Student: The target is a lipocalin-like domain-containing protein from Flavobacteriaceae, with this sequence: MKNLIYLFILTLGIISCSSDNTTEINNSDLIGEWSWTNTDGGIAAHIHETPETTGKIIHLNLIGNYEYSVTENGTKISSGIYKLIMKKSIYSGEMERFIQLPENQQYIGIVTRGIIKTYEINKLDISDNNHDGIGSGFEKIE

The starting minibinder is: MEIVERLFEIGERYGLLSERARALLERFERTATPEDERILARMLKAVENRPFGFYIALRYIEIRLQ

In silico complex, binder last:
Amino acid sequence: MKNLIYLFILTLGIISCSSDNTTEINNSDLIGEWSWTNTDGGIAAHIHETPETTGKIIHLNLIGNYEYSVTENGTKISSGIYKLIMKKSIYSGEMERFIQLPENQQYIGIVTRGIIKTYEINKLDISDNNHDGIGSGFEKIE
Amino acid sequence: MEIVERLFEIGERYGLLSERARALLERFERTATPEDERILARMLKAVENRPFGFYIALRYIEIRLQ
């Protein structure tokens, strides 16, 4: 009798564990399919990777409900849920929108965690917010 | 001098010209050397028209003004 009651209490506790404490941050400008154009940076500005130099065509697809996918040469190599948070930029000193794709054990050719900004109506930039940082640029696909 | 004017333009264009950023650029404009301009021009060559380019320039300037 007592053990059955404890089992039911434990299962109810598990069901109610998932609370959403994230603040919803506007992503309407991010929605779309984005073609990777370049990754640049490093302490000596020595990194400059493009589709031409790497032979990789990378698309970042950002959709509503914070879903994403990444394809490389037409093959999906990553997908899931991304997060948006407000984080202090080490560059500006201001709170700026920061994207986080799930942690990846392998470098996939783009910055997946960083300050994200759309500009020039159809361009996207992700800057990793690190001292010797790197940034990835994208153009919107139509 | 010319690189600093470019950075003001980029920062304003992309909405990155905070009070802090403006203060750093104004201070740097008064103390920048020709060597500073050469270094920044090299750093920014591939990225000067991106938000990322403005970010790394501000970091260089901040270190330089220590």
């Amino acid at each position: 009798m007592k053990n059955l009651i404890y089992l039911f209490i434990l299962t109810l506790g598990i069901i109610s564990c998932s609370s959403d404490n994230t603040t919803e941050i506007n992503n309407s400008d991010l929605i779309g399919e984005w073609s990777w154009t370049n990754t640049d940076g490093g302490i000596a500005a020595h990194i400059h990777e493009t589709p031409e130099t790497t032979g990789k065509i990378i698309h970042l697809n950002l959709i509503g409900n914070y879903e994403y996918s990444v394809t490389e040469n037409g093959t999906k190599i990553s997908s899931g849920i991304y997060k948006l948070i407000m984080k202090k930029s080490i560059y500006s000193g201001e709170m700026e929108r920061f994207i986080q794709l799930p942690e990846n054990q392998q470098y996939i050719g783009i910055v997946t965690r960083g300050i994200i900004k759309t500009y020039e109506i159809n361009k996207l930039d992700i800057s990793d917010n690190n001292h010797d940082g790197i940034g990835s640029g994208f153009e919107k696909i139509e | 001098m010319e690189i600093v004017e470019r950075l003001f333009e980029i920062g304003e264009r992309y909405g990155l010209l905070s009070e802090r950023a403006r203060a750093l650029l104004e201070r740097f404009e008064r103390t920048a050397t020709p060597e500073d301009e050469r270094i920044l021009a090299r750093m920014l060559k591939a990225v000067e028209n991106r938000p990322f380019g403005f970010y790394i320039a501000l970091r260089y300037i901040e270190i330089r003004l220590q």

Tutor: All the structures and binding outcomes here are predicted from models of the complex, not measured.

Student: What does Y55R in the binder's fourth helix do?

Tutor: Computed binding goes down sharply. Binder Tyr55 rests against target Tyr91, Ile115 and Ser127 and hydrogen-bonds to target Glu96. With arginine there, the binder cannot be placed reliably, which suggests that the starting design depends on those contacts.

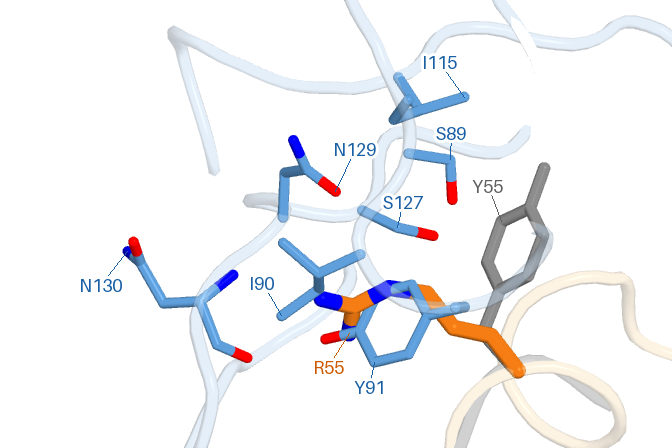
Y55R laid onto the earlier design's pose, with the old side chain gray, the new one orange, and target residues including Tyr91, Ile115 and Ser127 blue. In every panel, a dashed line is a polar contact in that particular model; a bond that most other predictions lack is treated as absent in the text.

Student: And R50Y, in the loop before that helix?

Tutor: This candidate is far inferior to the start by the score. Binder Arg50 forms salt bridges with target Asp40 and Asp125 and lies against target Tyr119. Tyrosine offers those acids no positive charge, a likely reason that no dependable binding mode emerges.

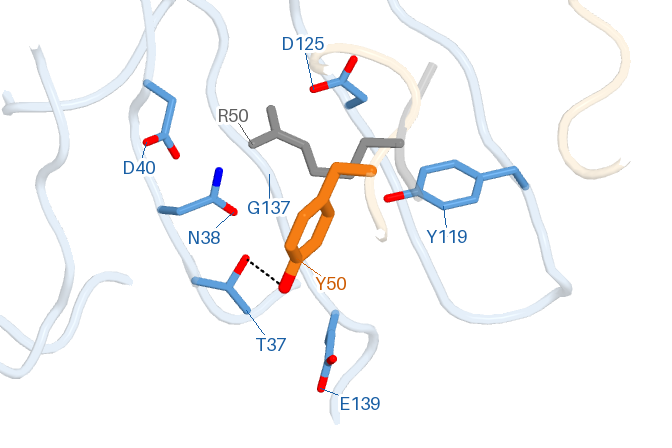
R50Y beside target Asp40, Tyr119 and Asp125.

Student: How does F52N fare?

Tutor: Computed binding goes down. Binder Phe52, early in helix 4, covers target Asp40, Gly41, Ser127, Gly133, Ile134 and Gly135, while its backbone hydrogen-bonds to target Asp125. Glycines leave a flat surface for a ring to lie on. Small, polar asparagine probably covers it poorly, though its placement is uncertain.

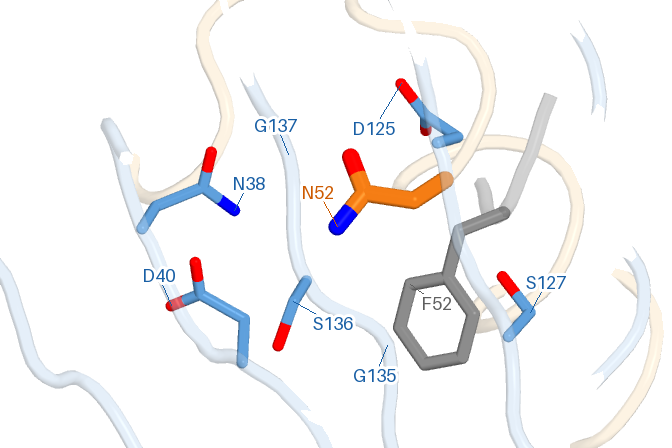
F52N near target Asp40, Ser127 and Gly135.

Student: What about the pair R50Y/F52R?

Tutor: By the score it is far inferior to the start, and the modelled complex is unreliable. The salt-bridging arginine and the phenyl ring are both replaced. An arginine two positions along apparently cannot make up for that.

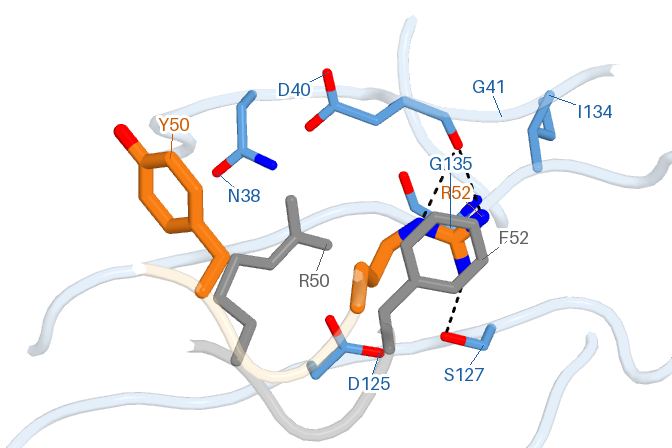
R50Y/F52R with target Asp40, Asp125 and Ile134.

Student: What happens with L16W/N49I?

Tutor: Computed binding falls steeply. Both are binder loop positions: Leu16 leans on target Lys117, while Asn49 only grazes target Tyr119 and Glu120. Tryptophan may be too bulky, or isoleucine may strain its loop, but there is no trustworthy structure and their effects cannot be separated.

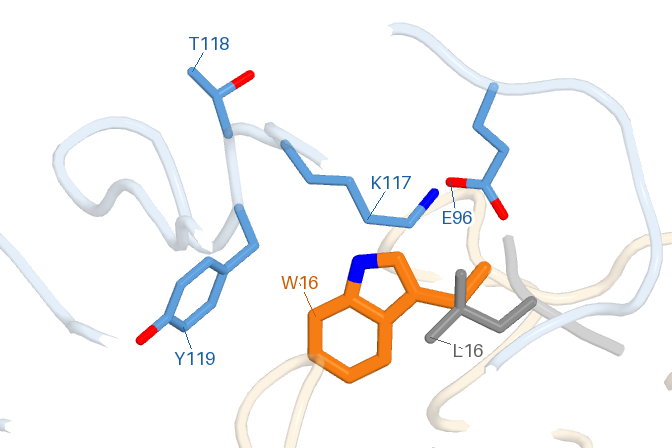
L16W near target Lys117 and Tyr119.

Student: And R20T, in helix 2?

Tutor: It is inferior by the score. Binder Arg20 hydrogen-bonds to the backbone of target Tyr91, whereas threonine simply sits against target Ser92. The shorter side chain presumably lacks the reach for that bond.

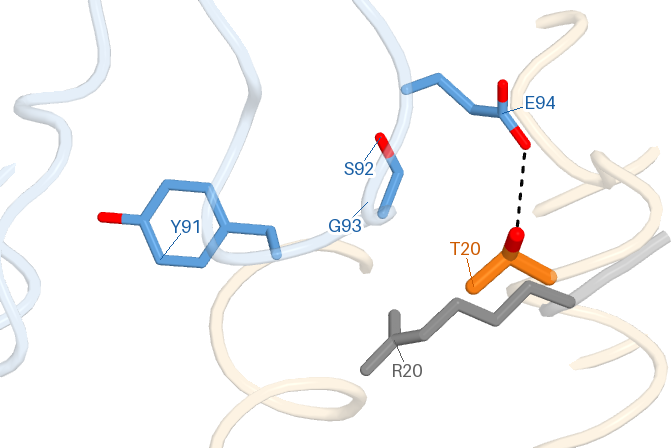
R20T beside target Tyr91, Ser92 and Gly93.

Student: What does I56K do?

Tutor: It sends computed binding far down, so the start remains the running best. Binder Ile56, in helix 4, hardly meets target Tyr91, and the variant has no clear placement, so contacts do not explain the loss. Putting a charge at a hydrophobic position might disturb the binder's own packing.

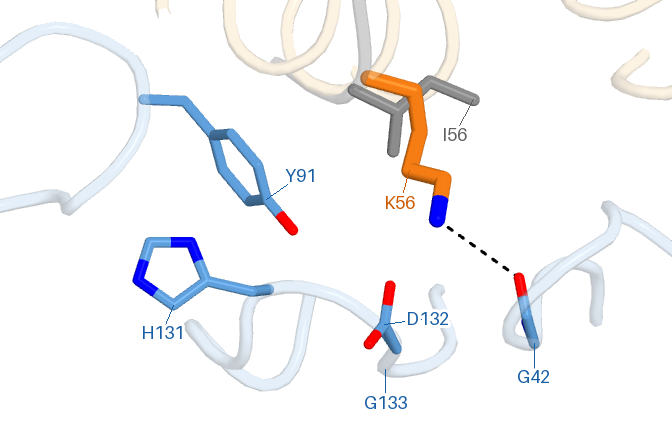
I56K with target Tyr91, His131 and Asp132.

Student: How about E62Q, farther along that helix?

Tutor: Computed binding goes up, and this candidate becomes the running best. Binder Glu62 only brushes target Ile90, but Gln62 hydrogen-bonds to the backbone of target Ile90 and Tyr91. An amide can donate hydrogen bonds to backbone carbonyls as a charged carboxylate cannot, which may explain the gain. Binder Arg20, Tyr55 and Leu58 also pick up packing against target Gly93, Glu96 and Tyr91, respectively.

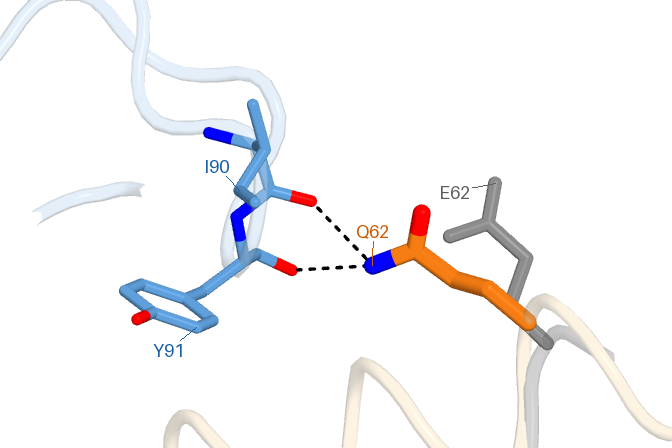
E62Q beside target Ile90 and Tyr91.

Student: With Gln62 in place, what does F8R/Y55R do?

Tutor: It is superior by the score, and both mutations carry forward. Binder Arg55 stays against target Tyr91 and forms a salt bridge with target Glu96, giving up the tyrosine's contacts with target Ile115 and Ser127. Position 8, in helix 1, has no lasting target contact before or after. Elsewhere, binder Tyr14 gains a backbone hydrogen bond to target Lys117, while binder Arg20, Arg50 and Leu58 lose some packing.

The charge pairing plausibly helps, but Y55R alone does very poorly in the starting design. The difference could come from Arg8, Gln62 or both, so neither new mutation gets sole credit.

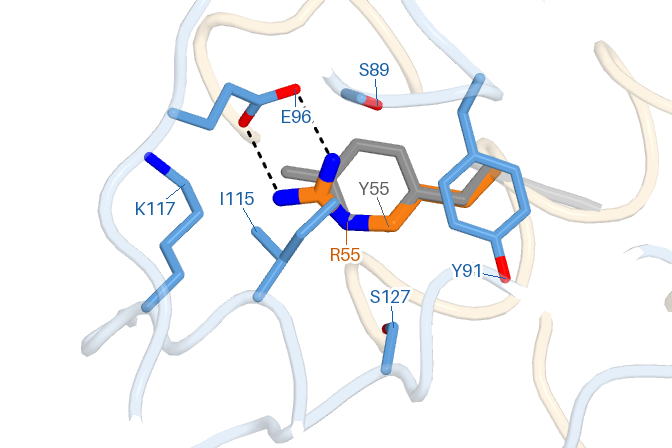
Y55R among target Tyr91, Glu96 and Ile115.

Student: What comes of F52L?

Tutor: Computed binding drops a long way. Binder Leu52 keeps the backbone hydrogen bond to target Asp125, but of the surface under the ring it reaches only target Gly135. Binder Arg50 loses its salt bridge to target Asp40, and both it and binder Arg20 lose hydrogen bonds to the target backbone. New contacts from binder Ser18 and Met43 do not compensate. Hydrophobicity alone seems insufficient here.

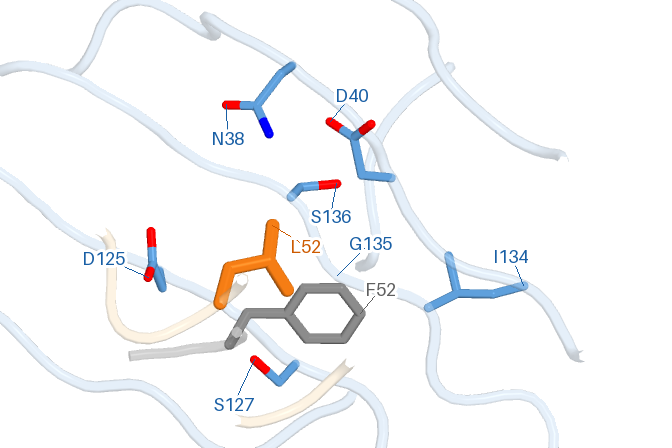
F52L near target Asp40, Asp125 and Gly135.

Student: And F52W?

Tutor: That is far inferior to the running best by the score, with no convincing docked arrangement. Tryptophan is aromatic, but its larger ring system may not fit where phenylalanine lies. Taken with asparagine and leucine, this points to a site selective for size and shape.

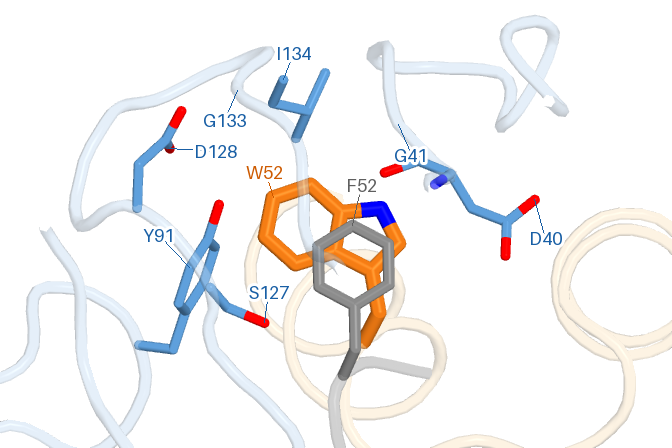
F52W with target Gly41, Ser127 and Gly133.

Student: How does R50A/R55M turn out?

Tutor: Computed binding goes down heavily, and the binder's position becomes uncertain. Neutral side chains cannot keep the salt bridges from binder Arg50 to target Asp40 and Asp125, or from binder Arg55 to target Glu96. Lost charge pairing is a likely cause, though each mutation's share is unknown.

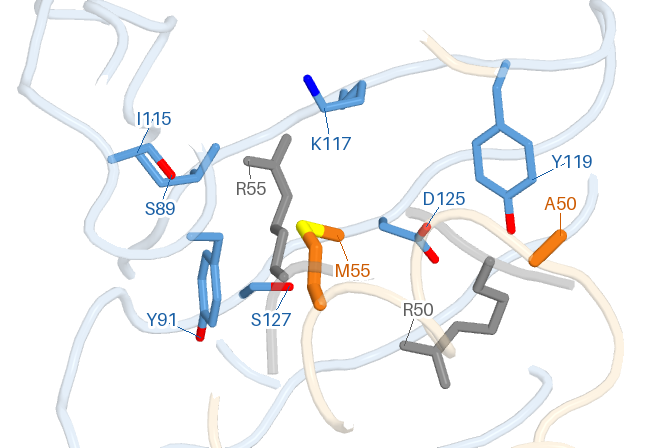
R50A/R55M with target Tyr91, Tyr119 and Asp125.

Student: What about L58Y, in helix 4?

Tutor: By the score, it is far inferior. Binder Leu58 barely reaches target Tyr91. Tyrosine does settle against that residue, but binder Gln62 loses its hydrogen bond to the same residue's backbone. The ring may be displacing a more useful interaction, although that hardly accounts for so large a drop.

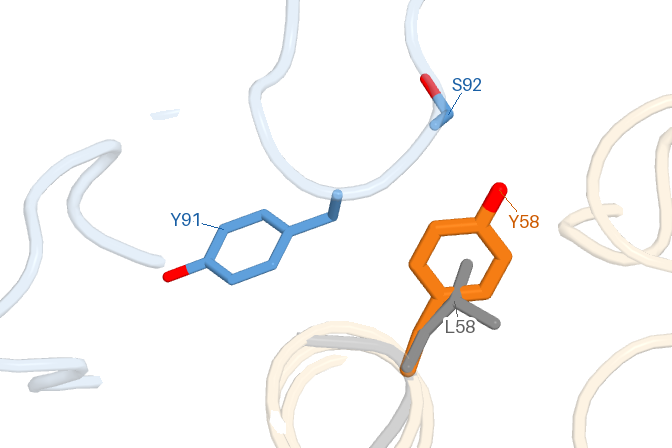
L58Y beside target Tyr91 and Ser92.

Student: What does R55F give?

Tutor: Computed binding goes down. Binder Phe55 contacts target Tyr91, Ile115 and Lys117 but has no bond to target Glu96. Binder Tyr14 and Pro51 lose contacts with target Lys117, while binder Arg20 and Leu58 regain some packing. Both tyrosine and arginine can engage target Glu96, so a polar tip appears useful at this position.

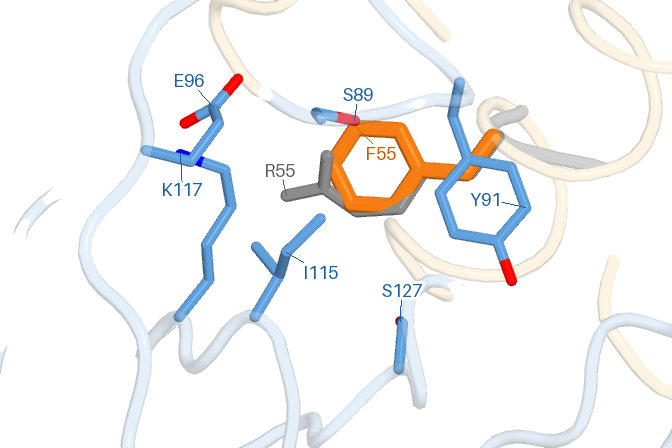
R55F among target Tyr91, Glu96, Ile115 and Lys117.

Student: And R20L/N49M?

Tutor: This candidate is far inferior by the score and has no reliable placement. Leucine cannot reproduce the hydrogen bond that binder Arg20 now makes to the backbone of target Ser92. Binder Asn49 is only marginally in contact with the target, but it may shape its own loop, so either mutation could be responsible.

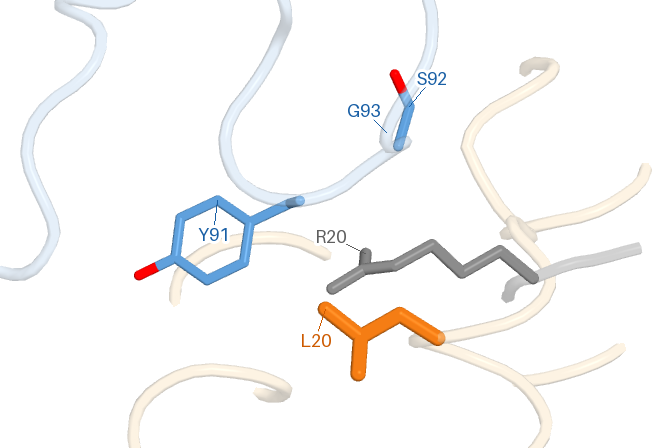
R20L near target Tyr91, Ser92 and Gly93.

Student: How does R59Y fare?

Tutor: Computed binding goes up, and Tyr59 joins the running best. Binder Arg59, in helix 4, lies against target Tyr91 and hydrogen-bonds to target His131. Tyrosine instead nestles against target Ile90 and His131. A hydrophobic side chain and a histidine ring plausibly suit an aromatic neighbour better than a flexible, charged one.

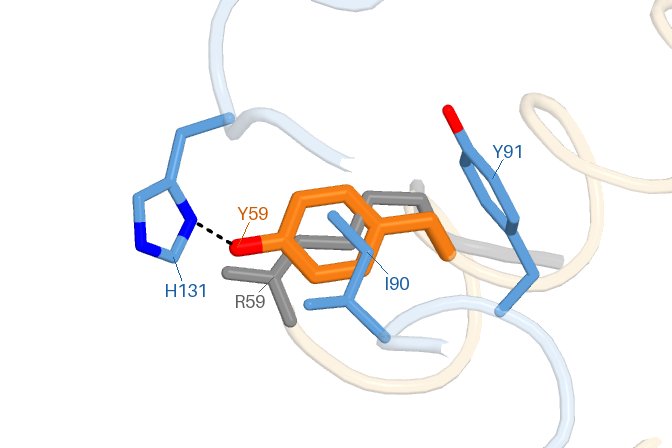
R59Y with target Ile90, Tyr91 and His131.

Student: What happens with S18N/R50P?

Tutor: There is a large fall in computed binding, and the complex is poorly defined. Binder Ser18, in a loop, has no persistent target contact, whereas binder Arg50 bridges target Asp40 and Asp125 and touches target Asn38 and Tyr119. Proline removes the charge and restricts the backbone, making it the likelier cause, though the pair does not isolate it.

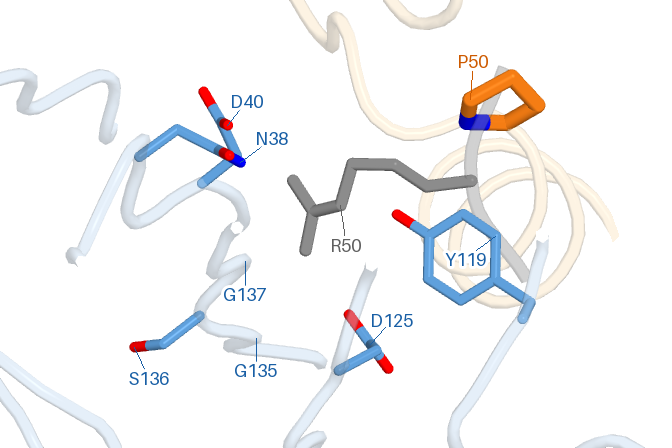
R50P near target Asn38, Asp40, Tyr119 and Asp125.

Student: What about Y14K/Y59S?

Tutor: It comes out far inferior by the score. Binder Tyr14, in helix 1, rests on target Tyr119, hydrogen-bonds to target Glu120 and has a backbone hydrogen bond to target Lys117. Binder Tyr59 covers target Ile90 and His131. Removing both rings probably loosens separate parts of the interface, but the new contacts are too uncertain to read.

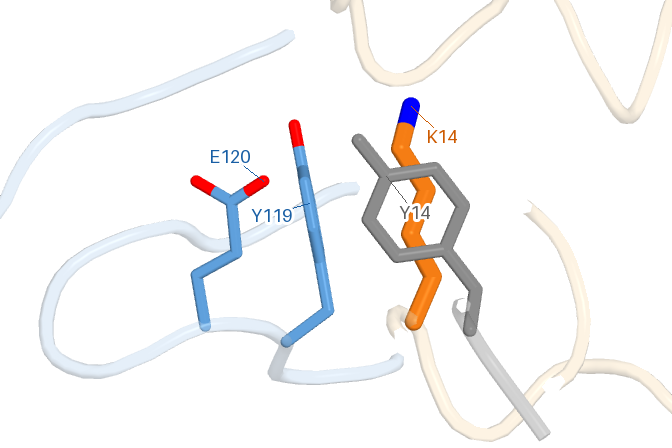
Y14K beside target Tyr119 and Glu120.

Student: And R50Y on the current running best?

Tutor: Computed binding goes down sharply, as it does in the starting design, again without a credible binding mode. The mutations carried forward apparently do not make the salt bridges to target Asp40 and Asp125 dispensable.

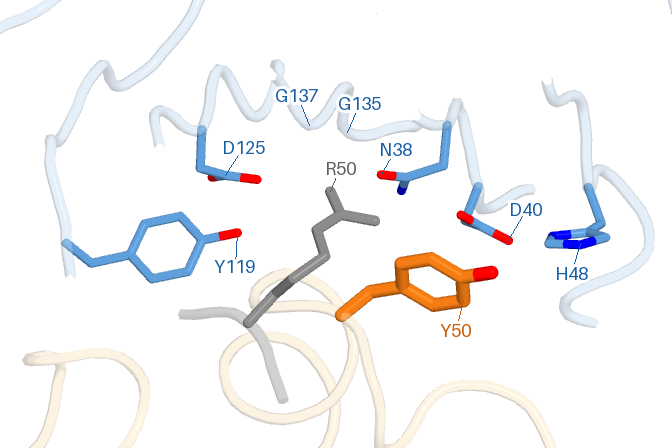
R50Y with target Asn38, Asp40, Tyr119 and Asp125.

Student: Which candidate is best overall?

Tutor: The one carrying F8R/Y55R/R59Y/E62Q. It is far superior to the start by the score, and its interface is predicted with confidence. Its sequence is: MEIVERLREIGERYGLLSERARALLERFERTATPEDERILARMLKAVENRPFGFRIALYYIQIRLQ

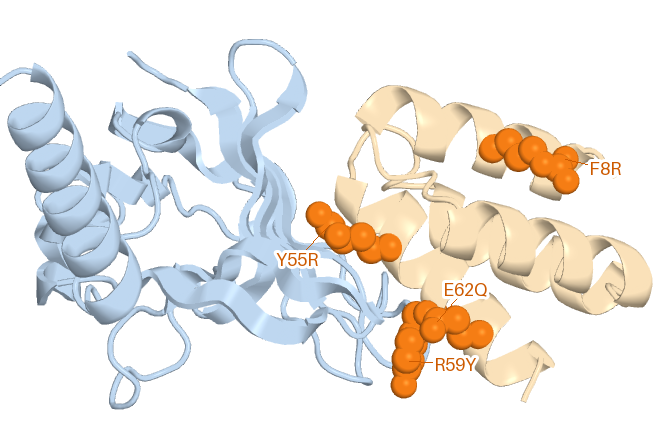
The whole final complex, with the target pale blue, the binder pale orange and the side chains that differ from the start as orange spheres.

Student: So what does this target want from a binder?

Tutor: The predictions favor a core of binder Arg50, pairing with target Asp40 and Asp125, and binder Phe52, lying over the surface around target Gly133 and Gly135. Between them, binder Pro51 sits against target Lys117, Tyr119 and Asp125, though no candidate tests it.

Along helix 4, they favor tyrosine at 59 against target Ile90 and His131, and a neutral amide at 62 for the backbone of target Ile90 and Tyr91. Position 55 seems to need a side chain that touches target Tyr91 and bonds to target Glu96, with arginine favored only in designs that also have binder Arg8 and Gln62. At the edges, the best candidate keeps Tyr14 against target Tyr119 and Glu120, and a long hydrogen-bond donor at 20 reaching the backbone of target Ser92.

The predictions argue against removing the charge at binder position 50, shrinking or enlarging the side chain at 52, or shortening the one at 20. They also disfavor lysine at 56 and tyrosine at 58, so a position with little target contact is not necessarily free to change.